# Design review: a minibinder against a FeoA-like protein

The target was a ferrous iron transporter FeoA-like domain-containing protein from Oxalobacteraceae.

Target sequence: MSQPPSTFLKTAAISNLAQLRKGDSATVIGLADDEGSAATFMKNRLQELGFTPGERIHVHAEAFPCKDPMAIRVGNSIFALRRREAARIYIAQNDNESD

Starting binder sequence: SLEVRRAWDELVRKNSEFWKENFGEDGPPSSDGKGVSREKFEELLSLANEAISLAEKYGDEKIKKKAIDVKETLEVFLKILNQ

The two are predicted to dock like this:
Amino acid sequence: MSQPPSTFLKTAAISNLAQLRKGDSATVIGLADDEGSAATFMKNRLQELGFTPGERIHVHAEAFPCKDPMAIRVGNSIFALRRREAARIYIAQNDNESD
Amino acid sequence: SLEVRRAWDELVRKNSEFWKENFGEDGPPSSDGKGVSREKFEELLSLANEAISLAEKYGDEKIKKKAIDVKETLEVFLKILNQ
Repeated sequence: MSQPPSTFLKTAAISNLAQLRKGDSATVIGLADDEGSAATFMKNRLQELGFTPGERIHVHAEAFPCKDPMAIRVGNSIFALRRREAARIYIAQNDNESD
Repeated sequence: SLEVRRAWDELVRKNSEFWKENFGEDGPPSSDGKGVSREKFEELLSLANEAISLAEKYGDEKIKKKAIDVKETLEVFLKILNQ
């Protein structure tokens, strides 16, 4: 049983893309790995779009007023994701340290 | 102004309905825009332009800024559909 990337081992608070707002950036750490054919299909689809560990992402836009879906830039492409879908993408915001 | 408020409320209502209808809680990944009506996007852009125009006419800078943001967001998603 693999653990999430080591950056997240200290806490139950795992950051995911659905937690971000327009203008935020982050690095993909991994994807949720649930069982079932629908979950496997979604994971494979997200990988095909470029949501793979190490990839940079940026929240380009959010629909109004519920802020769902999101327009996410990954690499040189922009995709629409529901927040429910984005919640399956684990991320780290390395530059959100306090000042 | 009541005209600005009515235009803004209509934009908000129609925009919210659109996103719920086309990007509701269930369905396939939304990345390729399948099933999303371009005609509905253009209707929303028209409503946004109307709200912006009225907000300018009556000097309502708060609604103007919000309506511009809605318009820009719609334009981003429309580009996703057109790729």

All structures and outcomes here were computed, and none was measured in an experiment.

## Round 1: F23Q

F23Q left the modelled interface about as good as before. In helix 1, binder Phe23 had rested on target Pro69, whereas glutamine only grazed target Asp68 and Arg82. A new backbone hydrogen bond from binder Asn22 to target Arg82 may have offset this and other lost contacts. The starting design remained the parent sequence.

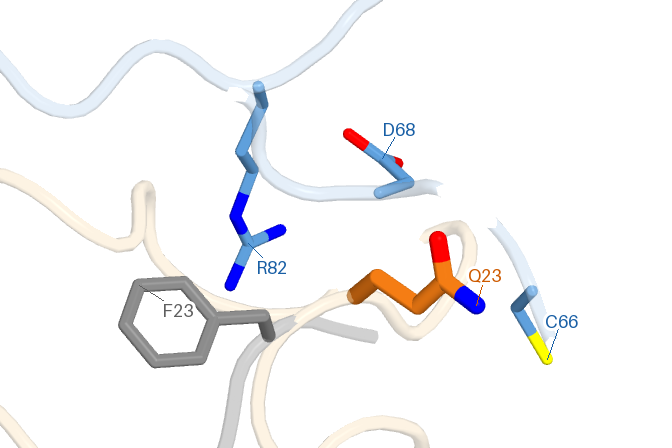
F23Q near target Cys66, Asp68 and Arg82, with the old binder laid onto the new pose, the old side chain gray, the new one orange and target residues blue. Each close-up shows one of several predicted models, with close polar atoms joined by dashes; the discussion ignores those that don't recur across predictions.

## Round 2: P28L

P28L was computed to be unfavorable and was dropped. The backbone of binder loop residue Pro28 had hydrogen-bonded to target Arg82. Leucine lost that bond and merely brushed target Arg45, Ala80 and Glu85, so proline's rigidity may have helped position the loop.

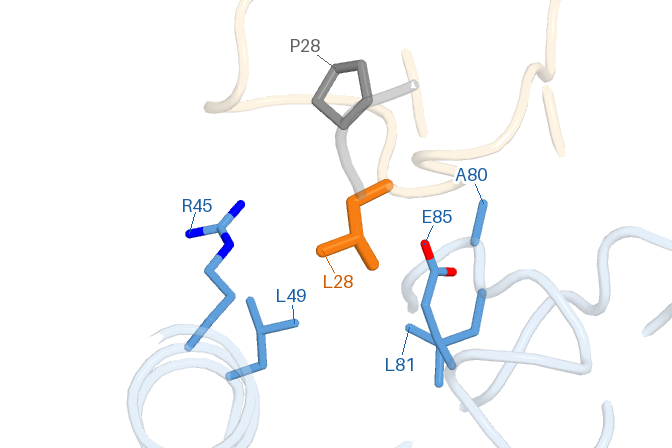
P28L with target Arg45, Leu49, Ala80 and Glu85, the old binder overlaid on the new pose.

## Round 3: V70W/F77V

V70W/F77V gave a far poorer predicted binder and was discarded. In binder helix 3, Val70 had touched target Phe64, and Phe77 had covered target Pro69, Met70, Ala71 and Ala80. The variant could not be placed reliably. Crowding at one position and a void at the other were both plausible causes.

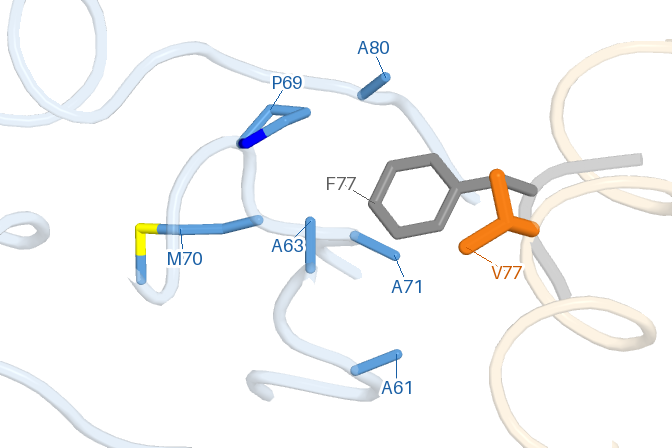
F77V with target Pro69, Met70, Ala71 and Ala80, the variant laid onto the earlier design's pose.

## Round 4: P29F/T73A

With P29F/T73A the modelled interface improved, and the pair entered the parent sequence. Binder loop position 29 exchanged packing on target Arg45 for a light touch on Ala80. In binder helix 3, Ala73 skimmed target Ala61 and Glu62, much as threonine had.

The gains lay elsewhere: binder Trp19 made a backbone hydrogen bond to target Arg82, while binder Pro28 and Ile80 gained packing on target Ala80 and Ala71, respectively. The binder may have settled differently, but neither mutation could be credited alone.

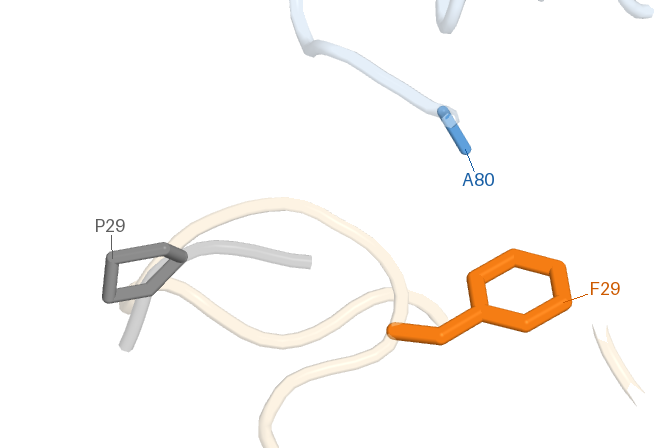
P29F beside target Ala80, the old binder overlaid on the new pose.

## Round 5: W8S/I80V

W8S/I80V was predicted to be very harmful and was rejected. In binder helix 1, serine lost the packing of Trp8 against target Phe64. In helix 3, Ile80 had spanned target Ala71, Ile78, Phe79 and Ala80, but valine reached only Ile78. Both mutations removed nonpolar surface, and either could have driven the decline.

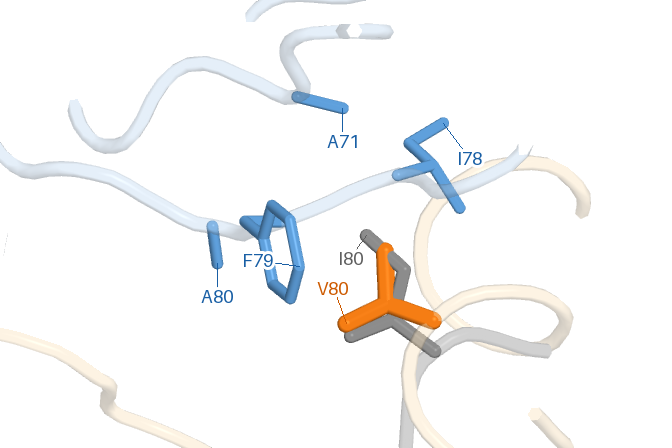
I80V with target Ala71, Ile78, Phe79 and Ala80.

## Round 6: N15S

N15S was predicted to be harmless, but was not adopted. Binder Asn15 in helix 1 had leaned on target Phe64, and serine instead hydrogen-bonded to that residue's backbone. Either small polar side chain apparently served.

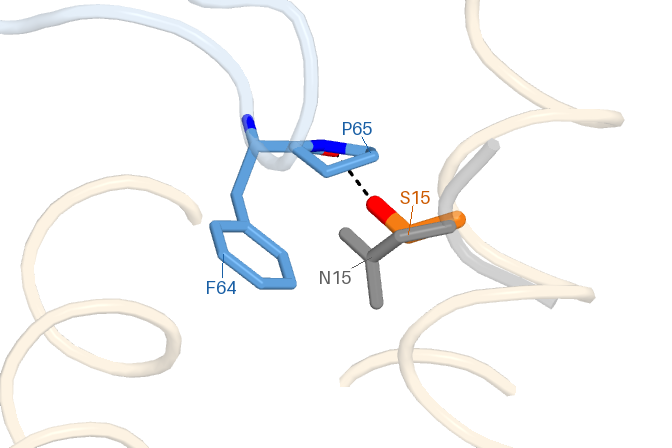
N15S beside target Phe64 and Pro65.

## Round 7: F23Q/F77I

The modelled interface deteriorated sharply with F23Q/F77I, and the parent sequence stood. Both binder rings had contacted target Pro69 and Ala80, and without them no dependable binding arrangement emerged. Since F23Q had been tolerated, suspicion fell on losing the broad ring of Phe77, although that earlier test used a different parent sequence.

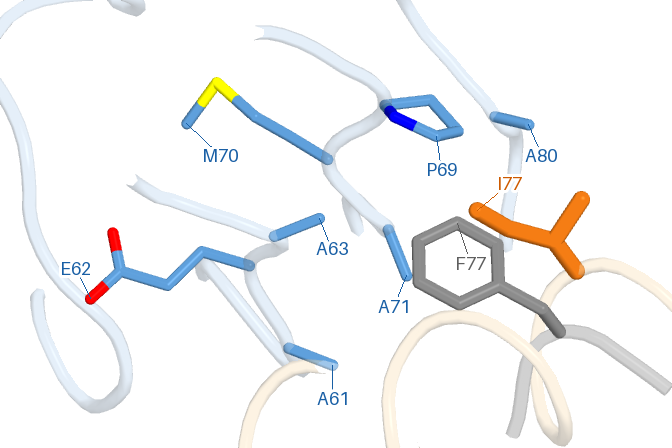
F77I with target Glu62, Ala63, Pro69, Met70, Ala71 and Ala80.

## Round 8: F29S

F29S was computed to be neutral and was not kept. Binder Phe29 had only grazed target Ala80, and serine found no lasting contact. The ring seemed dispensable at this stage, suggesting that round 4 owed its gain to T73A or to removing proline.

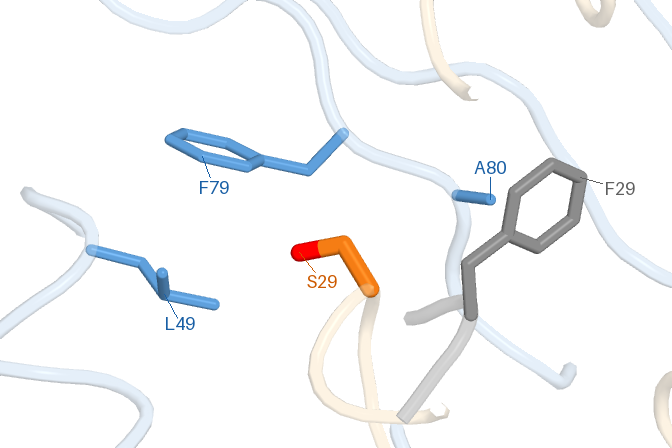
F29S with target Leu49, Phe79 and Ala80.

## Round 9: V70T

V70T made a poorer predicted binder and was set aside. Threonine hardly reached target Phe64, against which binder Val70 had packed, and binder Asn15 lost its packing there too. The two side chains are similar in shape, so a hydroxyl probably suited the aromatic neighbor less well than a methyl.

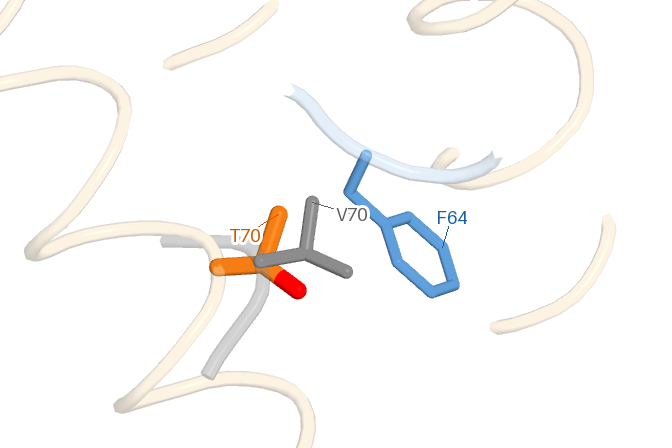
V70T beside target Phe64.

## Round 10: G27R

G27R was predicted to be helpful and joined the parent sequence. In the binder loop, Gly27 had scarcely met target Glu85, whereas Arg27 formed backbone hydrogen bonds to target Arg82 and Arg84. Binder Glu25 and Pro28 gained backbone bonds to these arginines as binder Trp19 and Phe23 lost theirs, and binder Phe29 now reached target Met42. Because the bonds used the backbone, the benefit may have come from reshaping a flexible loop more than from adding charge.

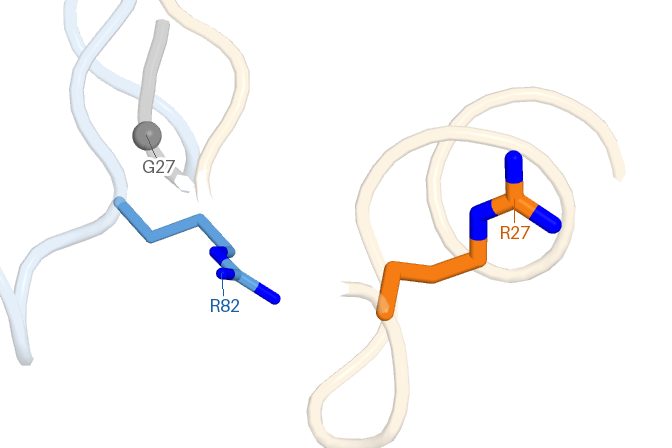
G27R beside target Arg82, the old binder overlaid on the new pose.

## Round 11: E25A/F29M

E25A/F29M was computed to be unfavorable and went no further. Binder Ala25 lost the backbone bond to target Arg84, and neighboring loop bonds also disappeared. Binder Phe29 had lain against target Met42, Arg45, Leu49, Leu81 and Glu85, while methionine met Arg45, Leu46 and Glu85. Either change could have loosened the loop.

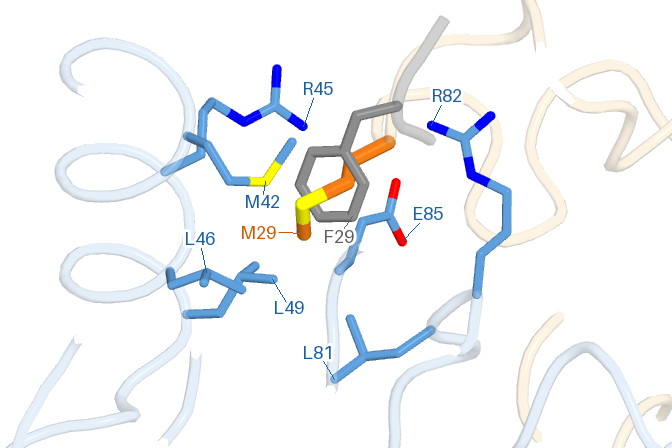
F29M with target Met42, Arg45, Leu46, Leu49, Leu81 and Glu85.

## Round 12: S30T/Q83F

S30T/Q83F made little predicted difference, so the parent sequence stayed. Binder loop position 30 barely met target Ala80 with either side chain. At the binder's C-terminus, phenylalanine gave up the hydrogen bond from Gln83 to the backbone of target Ile78, which apparently mattered little.

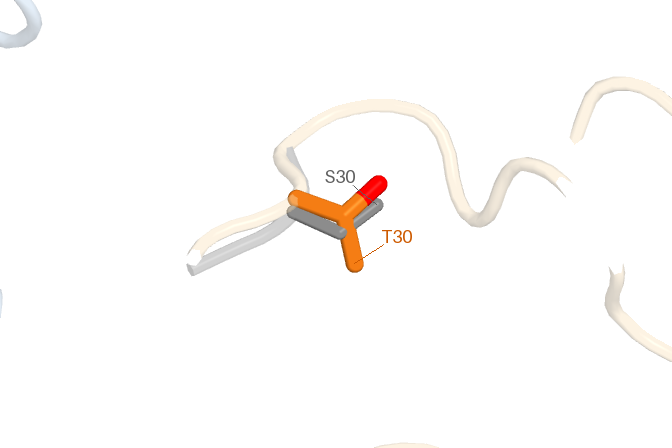
S30T, with no target residue near enough to be drawn.

## Round 13: F29M

F29M alone was predicted to be harmful and was dropped. Binder Met29 still packed against target Met42, Arg45, Leu49 and Glu85, trading Leu81 for Leu46. Such similar contacts did not explain the decline, though a rigid ring may fill this site better than a flexible chain.

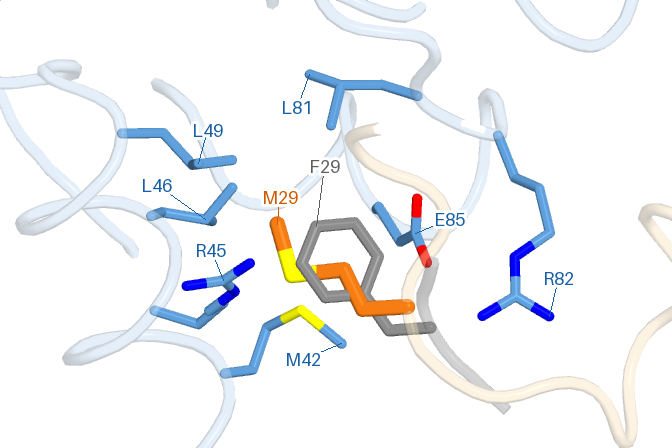
F29M among target Met42, Arg45, Leu46, Leu49, Leu81 and Glu85.

## Round 14: S16T/A73V

S16T/A73V produced a much poorer predicted binder and was rejected. In binder helix 1, Thr16 retained little of serine's contact with target Pro65. Binder Val73 gained packing on target Glu62, but binder Phe77 lost its hold on target Glu62 and Ala63. Valine may have propped helix 3 away from the surface, although its effect was not isolated.

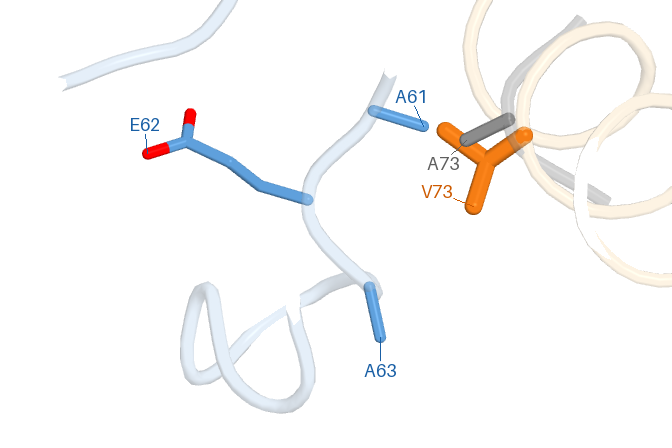
A73V with target Ala61, Glu62 and Ala63.

## Round 15: V70L

The modelled interface deteriorated with V70L, so valine stayed. Leucine still contacted target Phe64, but binder Val12 and Asn15 stopped packing on that residue, and binder Ser16 lost target Pro65. The longer side chain probably displaced helix 1, outweighing a new hydrogen bond from binder Asn15 to the target backbone.

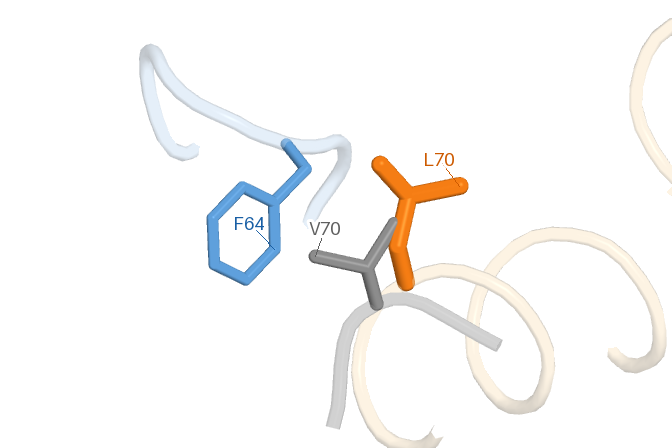
V70L beside target Phe64.

## Round 16: F29L

F29L was computed to be unfavorable and was not retained. Binder Leu29 kept target Arg45 and Glu85 but lost the nonpolar Met42, Leu49 and Leu81. Binder Phe23 also stopped packing on target Arg82, and binder Arg27 lost its bond to target Arg84. With this parent sequence, hydrophobicity without the ring's reach seemed insufficient.

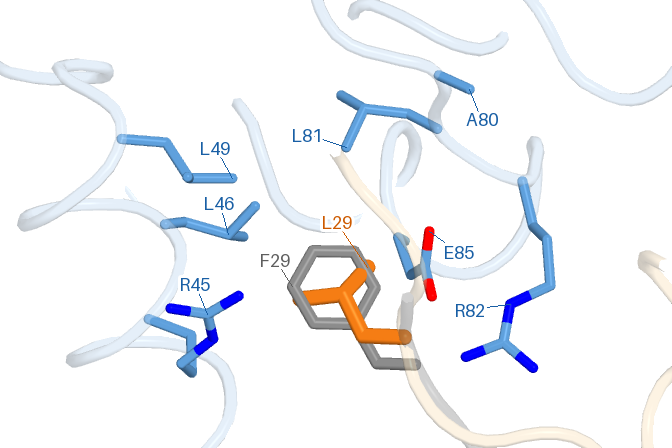
F29L with target Arg45, Leu46, Leu49, Leu81 and Glu85.

## Round 17: E25S/I80Y

E25S/I80Y yielded a poorer predicted binder and was discarded. Binder Ser25 preserved the backbone bond to target Arg84, and binder Tyr80 still covered target Ile78, Phe79 and Ala80. However, binder Ser31 lost its packing on target Phe79 and its backbone pairing with Ala80. The bulky tyrosine may have nudged the loop aside, though E25S could not be excluded.

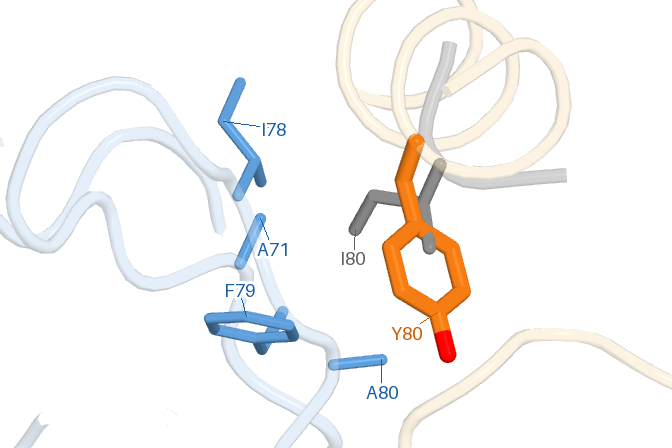
I80Y with target Ala71, Ile78, Phe79 and Ala80.

## Round 18: G33M

G33M improved the modelled interface and was kept. Binder Gly33 in the loop had made no stable contact, whereas methionine settled against target Ala80. This nonpolar contact apparently outweighed the loss of contacts from binder Pro28, Phe29 and Phe77 to target Arg82, Leu81 and Ala80, respectively.

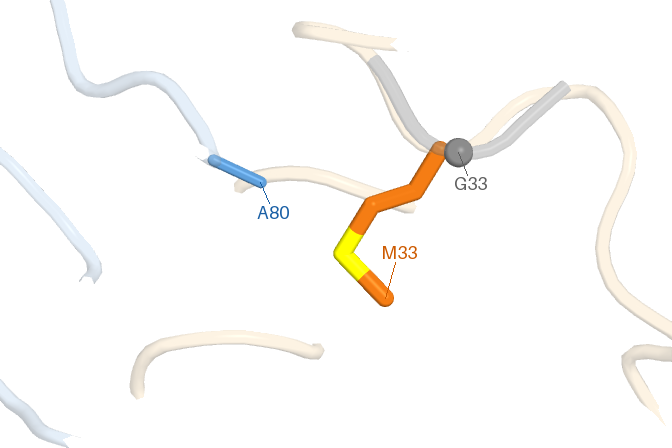
G33M beside target Ala80.

## Final design and what the target wants

The best design combined G27R/P29F/G33M/A73 from rounds 4, 10 and 18, the alanine coming from T73A, and was a far better predicted binder than the start.

Final sequence: SLEVRRAWDELVRKNSEFWKENFGEDRPFSSDMKGVSREKFEELLSLANEAISLAEKYGDEKIKKKAIDVKEALEVFLKILNQ

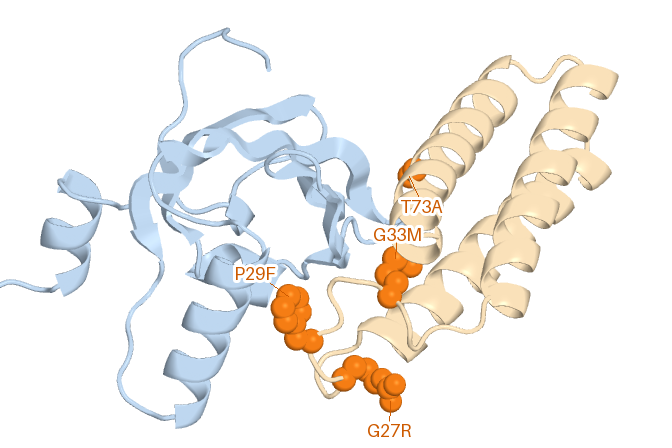
The final complex, with the target pale blue, the binder pale orange and side chains that differ from the start as orange spheres.

The predictions favored closely sized nonpolar side chains on the binder's helices. Binder Phe77 covered target Pro69 to Ala71, binder Ile80 lay along target Ile78 to Ala80, and binder Trp8, Val12 and Val70 gathered around target Phe64. Position 70 preferred valine to both polar threonine and longer leucine. Shrinking binder Trp8 or Phe77, resizing Ile80 and enlarging Ser16 or Ala73 all looked worth avoiding, though each was tested only in a pair.

In the binder loop, the predictions favored backbone hydrogen bonds to target Arg82 and Arg84, with arginine at 27 and proline at 28, plus methionine at 33 against target Ala80. Once binder Arg27 was present, position 29 did better with phenylalanine than with methionine or leucine against the target helix bearing Met42 and Leu49. Binder positions 15, 23, 30 and 83 each tolerated a substitution without predicted gain.